Scientist: The target is an HMA domain-containing protein from Beutenbergiaceae, possibly just one domain of it: MTTLTTIDVTGMTCGHCVSAVTNELNEVDGVERVTVELVNGGTSHVTVFSDDELPADALRAAIDEAGYETTGIESHDAEQEFEQLAQVREHEAEKDS

The starting minibinder is: SRAMIQAILEIELEILEQLIARISKMARMRIMQTSSPRRREELERIHKKLRDKRRELHGYMDDVEKGNFSEKEVMRFIMELISLLIEALKIIFQ

Co-folded model of the target and the binder:
Amino acid sequence: MTTLTTIDVTGMTCGHCVSAVTNELNEVDGVERVTVELVNGGTSHVTVFSDDELPADALRAAIDEAGYETTGIESHDAEQEFEQLAQVREHEAEKDS
Amino acid sequence: SRAMIQAILEIELEILEQLIARISKMARMRIMQTSSPRRREELERIHKKLRDKRRELHGYMDDVEKGNFSEKEVMRFIMELISLLIEALKIIFQ
Repeated sequence: MTTLTTIDVTGMTCGHCVSAVTNELNEVDGVERVTVELVNGGTSHVTVFSDDELPADALRAAIDEAGYETTGIESHDAEQEFEQLAQVREHEAEKDS
Repeated sequence: SRAMIQAILEIELEILEQLIARISKMARMRIMQTSSPRRREELERIHKKLRDKRRELHGYMDDVEKGNFSEKEVMRFIMELISLLIEALKIIFQ
């Protein structure tokens, strides 16, 4: 089961910030993949992929270690999100045809 | 040449980023291990300095990569960072 954890991060301004955050998150046990949407001067959005939900404190500590601050953490079950979208598409197709 | 100086500084700053990352984590581990309130306070102080300096380092790395830097100012920062890393190691291992 794939878990997506979305982390809101402030203070990031450049690619070196992204690299540091990514490296620290990759060292957290259970992290499989990290993607970052950099928003210079605002709230950047980090997505962490894992099999199981990860401890929020571990993710916050990784962001802090890289030199930045976490303002929000939220986890989602990726399989449930895709299933929900598939059901909406099926419903819309029946309605239109 | 300026291009050669830029390349050298980029390498040095990347090495220093890896070093401060490791030393900062060592300080965090020591904070978690110590039972002395005085010792913990000292470690927390140095860990905060390392974290803040690491963020400053990322700014200099960006400046150097873009060619927007003073060699004198970057070298001063490098020396300041090395001094902090030495201080941090002394605190961690004492």

Colleague: Every structure and binding outcome here is a computer prediction rather than a measurement.

Scientist: What does Glu14Asp do in the binder's first helix?

Colleague: Glu14 has no steady contact with the target. Predicted binding is stronger with aspartate, so this mutant becomes the parent, the design that further mutations build on. Asp14 keeps the charge on a shorter side chain and makes no steady contact either, so the contacts don't explain the gain.

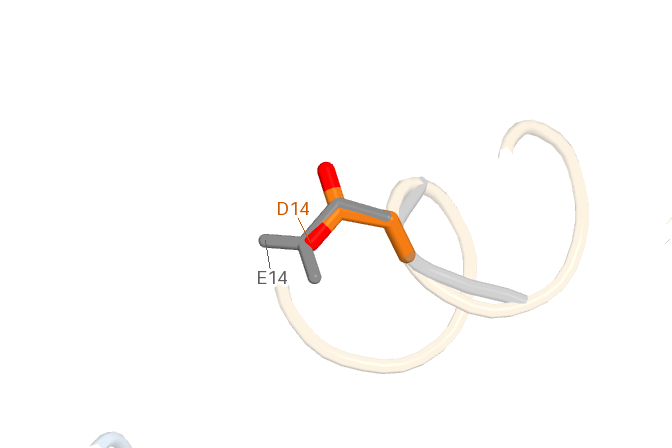
Binder mutation Glu14Asp, with the old side chain gray and the new one orange; target residues, blue in close-ups, are too distant to appear here. Here and below, any dashes link polar atoms that lie close in one sampled model; the text goes by what most predictions agree on, which may be fewer bonds.

Scientist: What about Ala21Arg, further along that helix?

Colleague: Ala21 only grazes the target's Glu24 and Glu65. The mutant is expected to be a far weaker binder. Arg21 does form salt bridges with target Glu24 and Glu27 and a hydrogen bond to the backbone of target Asn23, but binder Arg51 loses a salt bridge to target Glu69. Fitting in such a long side chain may disturb the surrounding interface more than the new bonds repay.

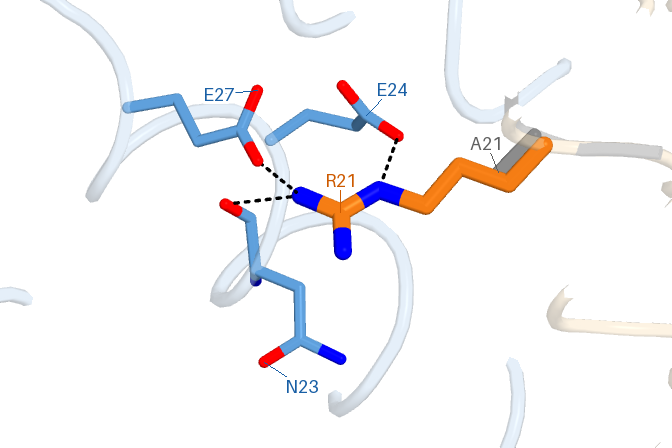
Binder mutation Ala21Arg with target Asn23, Glu24 and Glu27.

Scientist: And Lys72Ala, in the binder's third helix?

Colleague: Lys72 makes no lasting contact with the target. Predicted binding is about the same, and the parent keeps its lysine. Ala72 doesn't engage the target either, which probably explains why trimming the side chain matters so little.

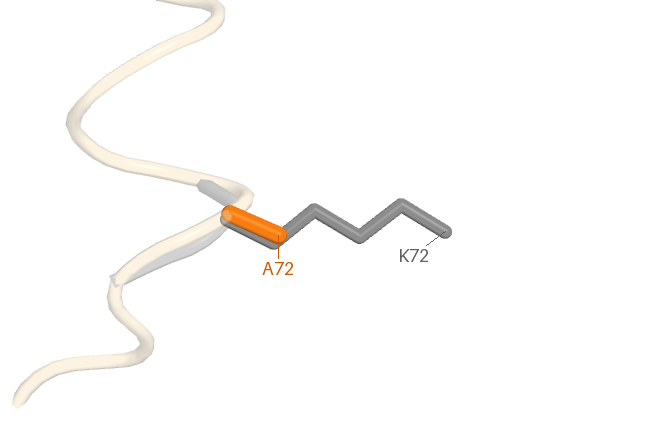
Binder mutation Lys72Ala, with no target residue near enough to show.

Scientist: How does Met61Ile fare in the binder's second helix?

Colleague: Met61 rests against the target's His16. By the model, the mutant is much less likely to bind. It has no reliable placement on the target, so its contacts are unknown. Both residues are hydrophobic, but isoleucine is shorter and branches near the backbone, so it may lack the reach and flexibility to settle against the histidine ring.

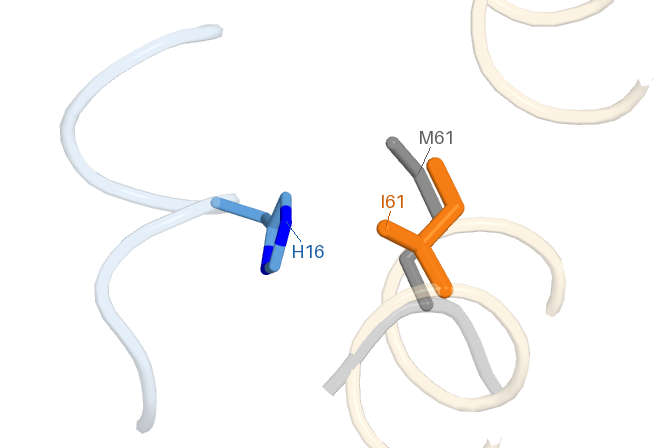
Binder mutation Met61Ile beside target His16.

Scientist: What happens with Arg55Trp, also in the second helix?

Colleague: Arg55 donates a hydrogen bond to the backbone of target Gly67 and lies against target Tyr68, both in a loop. Predicted binding is far weaker, and no trustworthy bound arrangement emerges. A broad, rigid tryptophan probably cannot follow that loop the way a slender arginine with a polar tip can.

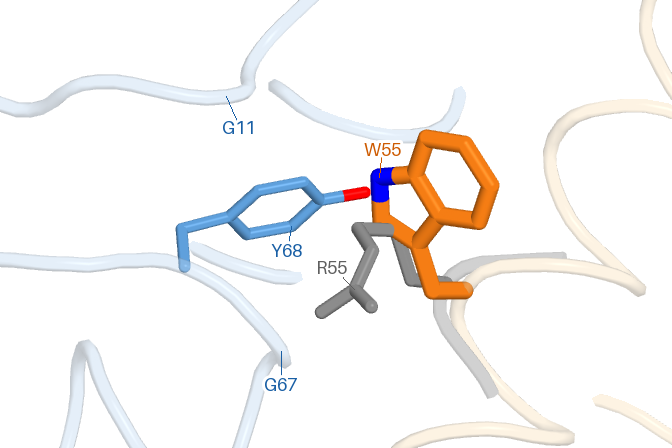
Binder mutation Arg55Trp with target Gly11, Gly67 and Tyr68.

Scientist: And the same substitution next door, Arg54Trp?

Colleague: Binder Arg54 ties together several target residues, with a salt bridge to Glu24, a hydrogen bond to the Glu65 backbone and packing against Ala66. This mutant is expected to be a much weaker binder, and its position on the target is uncertain. Tryptophan cannot supply the positive charge, and its rings may crowd the site.

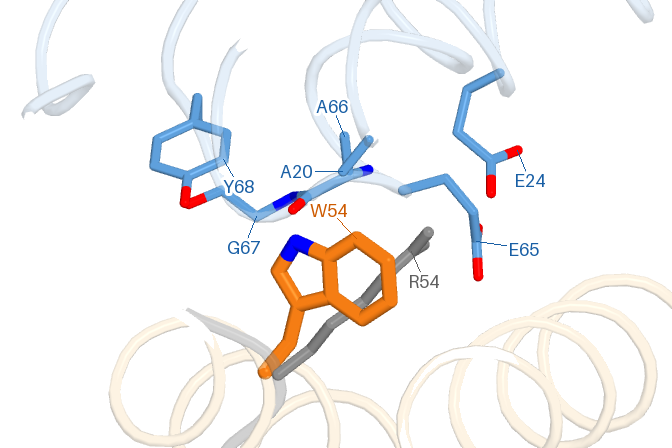
Binder mutation Arg54Trp, laid onto the parent's pose, with target Ala20, Glu24, Glu65, Ala66, Gly67 and Tyr68.

Scientist: What does Arg28Tyr do in the binder's first helix?

Colleague: Arg28 forms salt bridges with Asp64 and Glu65 on a target helix. Tyrosine makes binding far less likely, by the model, and leaves no dependable complex to inspect. Adjacent acidic residues suit a positive partner, so losing the charge is a plausible cause, perhaps compounded by a stiff ring.

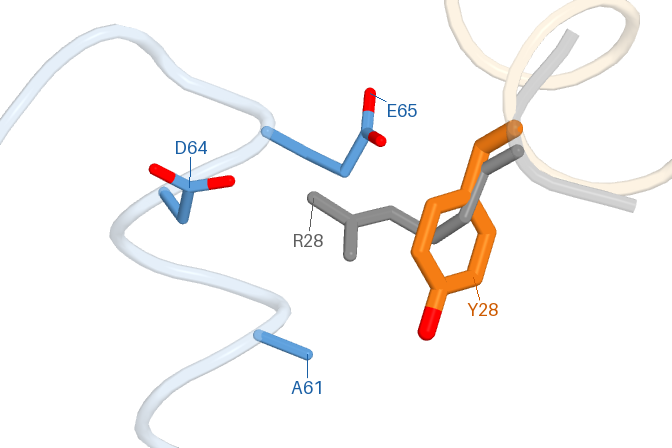
Binder mutation Arg28Tyr with target Ala61, Asp64 and Glu65.

Scientist: Back at binder position 21, what about Ala21Lys?

Colleague: The parent's alanine just brushes target Glu24 and Glu65. With lysine, predicted binding is much weaker, and the model cannot place the binder with any certainty. A positive charge looks suitable beside those glutamates, but taken with the arginine result, this suggests that available space matters more here.

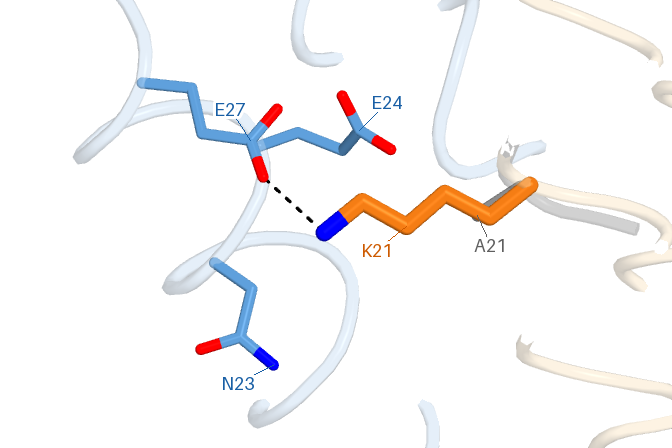
Binder mutation Ala21Lys near target Asn23, Glu24 and Glu27.

Scientist: How does Arg55Ala compare with the parent?

Colleague: It removes the binder arginine that bonds to the backbone of target Gly67 and leans on Tyr68. The mutant is expected to be a weaker binder. Ala55 still touches both residues, but the hydrogen bond is gone, as is the salt bridge from binder Arg51 to target Glu69. The drop is smaller than with tryptophan, suggesting that losing arginine has a cost and adding ring bulk increases it.

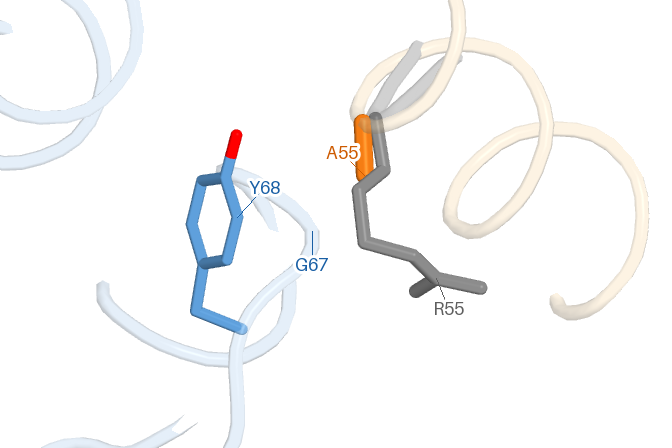
Binder mutation Arg55Ala with target Gly67 and Tyr68.

Scientist: What does a negative charge do at binder position 21, with Ala21Glu?

Colleague: Again the starting point is alanine's light contact with target Glu24 and Glu65. The model makes this mutant far less likely to bind and offers no reliable geometry. Repulsion from the target's acids may contribute, but long side chains of either charge fare badly, so size is the simplest shared explanation.

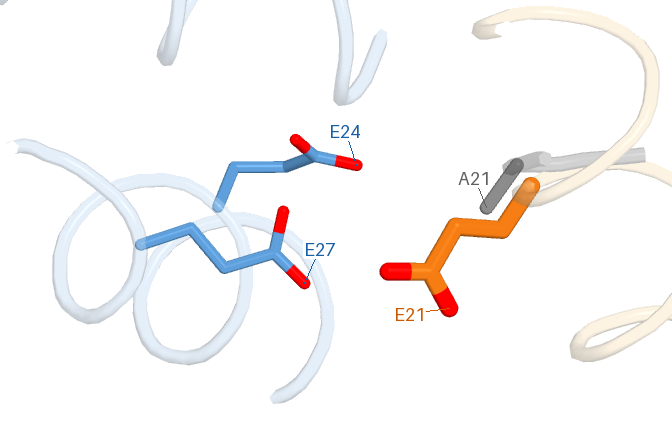
Binder mutation Ala21Glu near target Glu24 and Glu27.

Scientist: And Asp62Glu, in the binder's second helix?

Colleague: Asp62 sits against Cys14 in a target loop. Predicted binding is far weaker with glutamate. Glu62 still touches that cysteine, while binder Arg51 loses its salt bridge to target Glu69. The charge is unchanged, so the extra methylene may shift how the helix sits, though the local contact doesn't account for so large a drop.

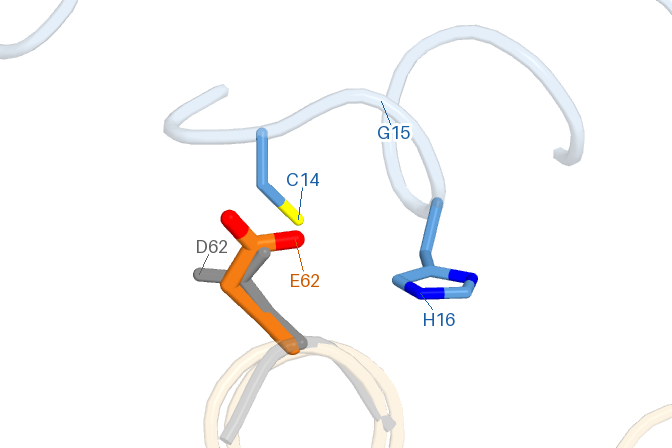
Binder mutation Asp62Glu with target Cys14, Gly15 and His16.

Scientist: What comes of Glu12Leu, in the binder's first helix?

Colleague: Glu12 has no stable contact with the target. The mutant is expected to be a stronger binder and becomes the parent, carrying Glu12Leu/Glu14Asp. Leu12 has no stable target contact either, so any explanation is indirect. Leucine favors helices and might steady the fold, or removing a negative charge might help near an acidic target surface.

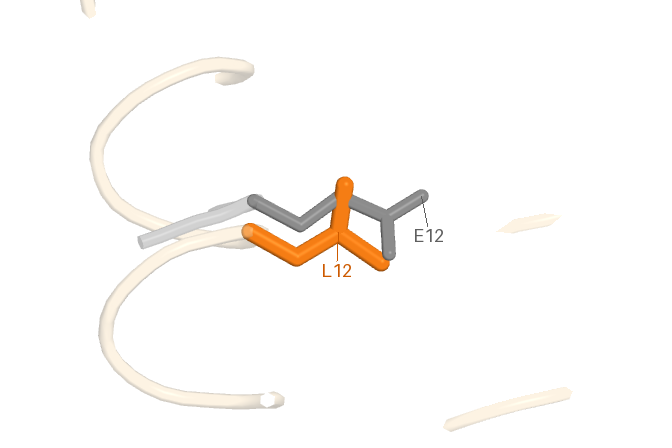
Binder mutation Glu12Leu, with no target residue close enough to draw.

Scientist: What does Lys72Ala do on this new parent?

Colleague: Binder Lys72 still has no steady partner on the target. Predicted binding is essentially unchanged, and the mutation isn't carried forward. Alanine adds no contact, so on both parents this side chain seems to contribute little to recognition.

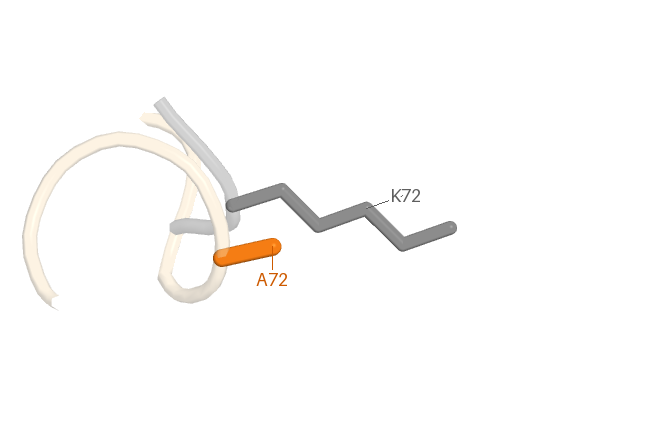
Binder mutation Lys72Ala, with no target residue in drawing range.

Scientist: And Arg76Lys, a turn further along the third helix?

Colleague: Arg76 doesn't consistently touch the target. By the model, the mutant is about as likely to bind as the parent, which stays as it is. Lys76 keeps the positive charge and gains no contact, so the target probably sees little difference.

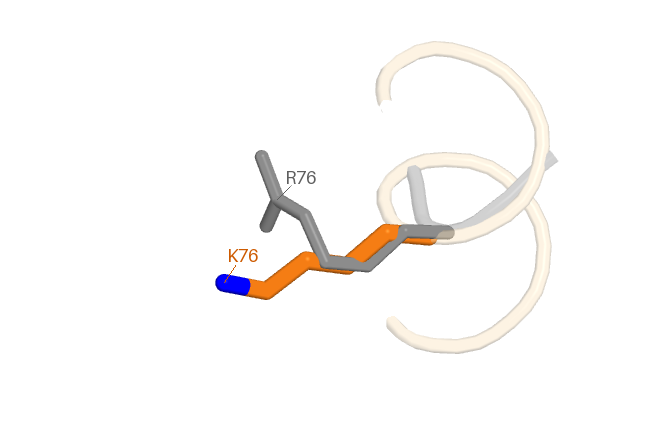
Binder mutation Arg76Lys, with no target residue near enough to appear.

Scientist: How about Ser24His, in the binder's first helix?

Colleague: Ser24 makes a hydrogen bond to the target's Glu65. Histidine leaves predicted binding much weaker. His24 presses against that glutamate and bonds to both its side chain and its backbone, but binder Lys25 loses its own backbone hydrogen bond with the same residue. The larger ring seems to disrupt an arrangement that serine fits neatly, despite the contacts it adds.

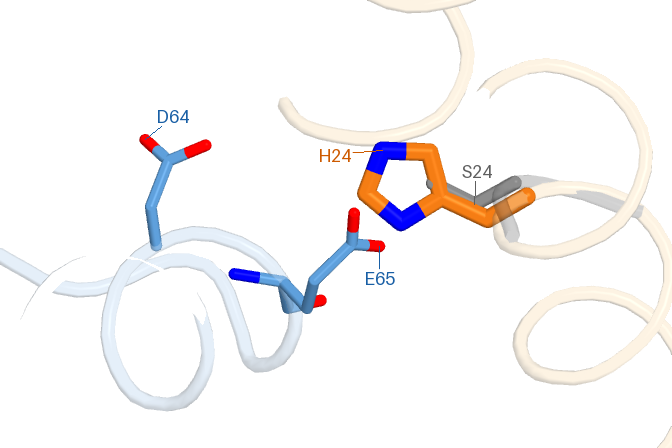
Binder mutation Ser24His with target Asp64 and Glu65.

Scientist: What does Arg28Met do?

Colleague: In the current parent, binder Arg28 forms a salt bridge with target Glu65. The mutant is less likely to bind, by the model. Met28 only skims the glutamate and has no charge to pair with it. Both neutral replacements point to a need for positive charge, with methionine's flexibility perhaps softening the loss, although tyrosine's result comes from a different parent.

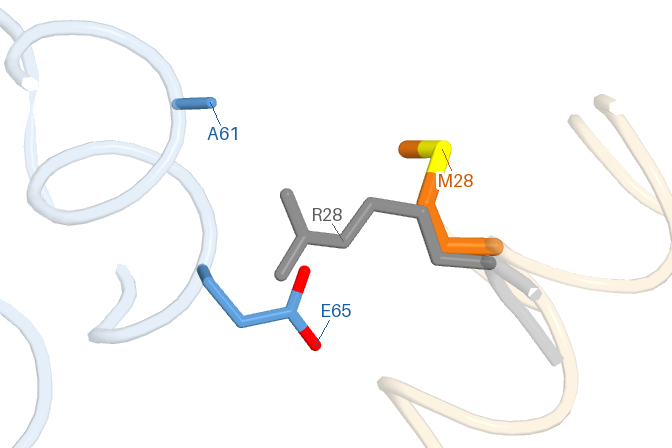
Binder mutation Arg28Met near target Ala61 and Glu65.

Scientist: And Asp62Thr?

Colleague: This replaces the binder aspartate that nestles against target Cys14. Predicted binding is weaker. Thr62 keeps that contact, so the contacts alone don't explain the result. Threonine drops the charge and branches near the backbone, while glutamate keeps the charge but adds length, so the site may prefer aspartate's combination of short reach and charge.

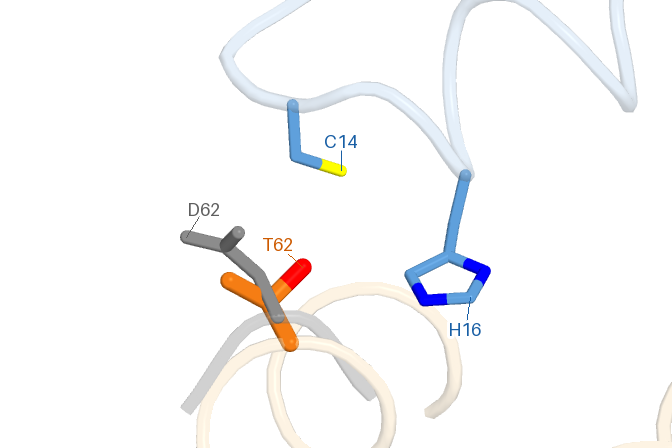
Binder mutation Asp62Thr with target Cys14 and His16.

Scientist: What happens with Glu17Pro, in the binder's first helix?

Colleague: Glu17 makes only glancing contact with target Ala20. The mutant is expected to be a far weaker binder. Pro17 has no steady target contact, and binder Lys25 loses its backbone hydrogen bond with target Glu65, while the binder's own Glu65 gains packing against target His16. Proline lacks the amide hydrogen that helical bonding needs, so it probably distorts the helix and shifts the interface.

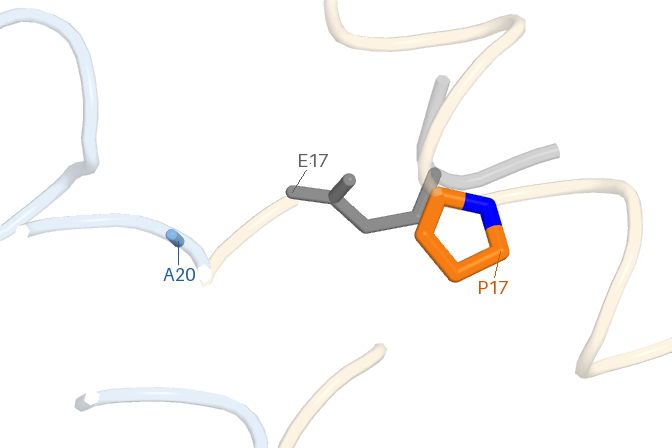
Binder mutation Glu17Pro near target Ala20.

Scientist: Which design comes out best overall?

Colleague: The Glu12Leu/Glu14Asp mutant, whose predicted binding is far stronger than the starting design's and whose interface is modelled with confidence. Its sequence is: SRAMIQAILEILLDILEQLIARISKMARMRIMQTSSPRRREELERIHKKLRDKRRELHGYMDDVEKGNFSEKEVMRFIMELISLLIEALKIIFQ

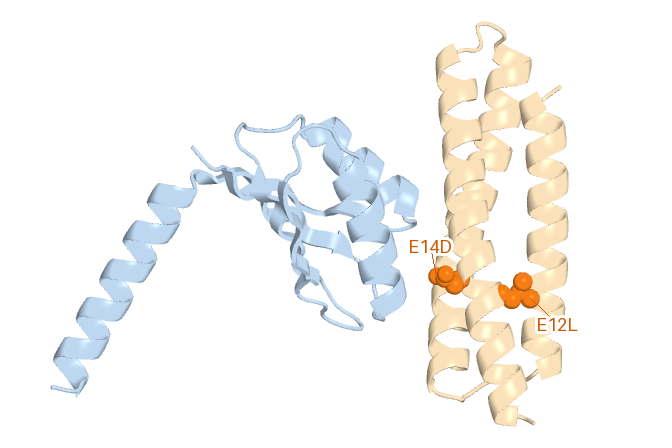
The final complex, with the target pale blue, the binder pale orange and the Glu12Leu/Glu14Asp side chains as orange spheres.

Scientist: So what does this target want from a binder?

Colleague: The predictions favor long, positive side chains facing its acidic helices. Binder Lys25 pairs with target Glu24 and Glu27, Arg28 with target Glu65, Arg51 with target Asp64, and Arg54 with target Glu24. Binder Ser24 and His47 add hydrogen bonds to target Glu65.

Along the rest of the second helix, they favor a close fit: Arg55 against target Gly67 and Tyr68, His58 against target His16 and Tyr68, flexible Met61 and hydrogen-bonding Glu65 at target His16, and short Asp62 at target Cys14. The roles of binder Lys25, His47, Arg51, His58 and Glu65 rest on modelled contacts alone, since no mutant changes them.

On the binder, the predictions favor keeping positions 21 and 24 small. They argue against aromatic replacements for Arg28, Arg54 or Arg55, neutral ones for Arg28 or Arg55, proline within the first helix, and even similar-looking swaps at Met61 and Asp62. The gains in predicted binding come from Leu12 and Asp14, so the favored approach is to preserve the contact residues and explore positions outside the interface.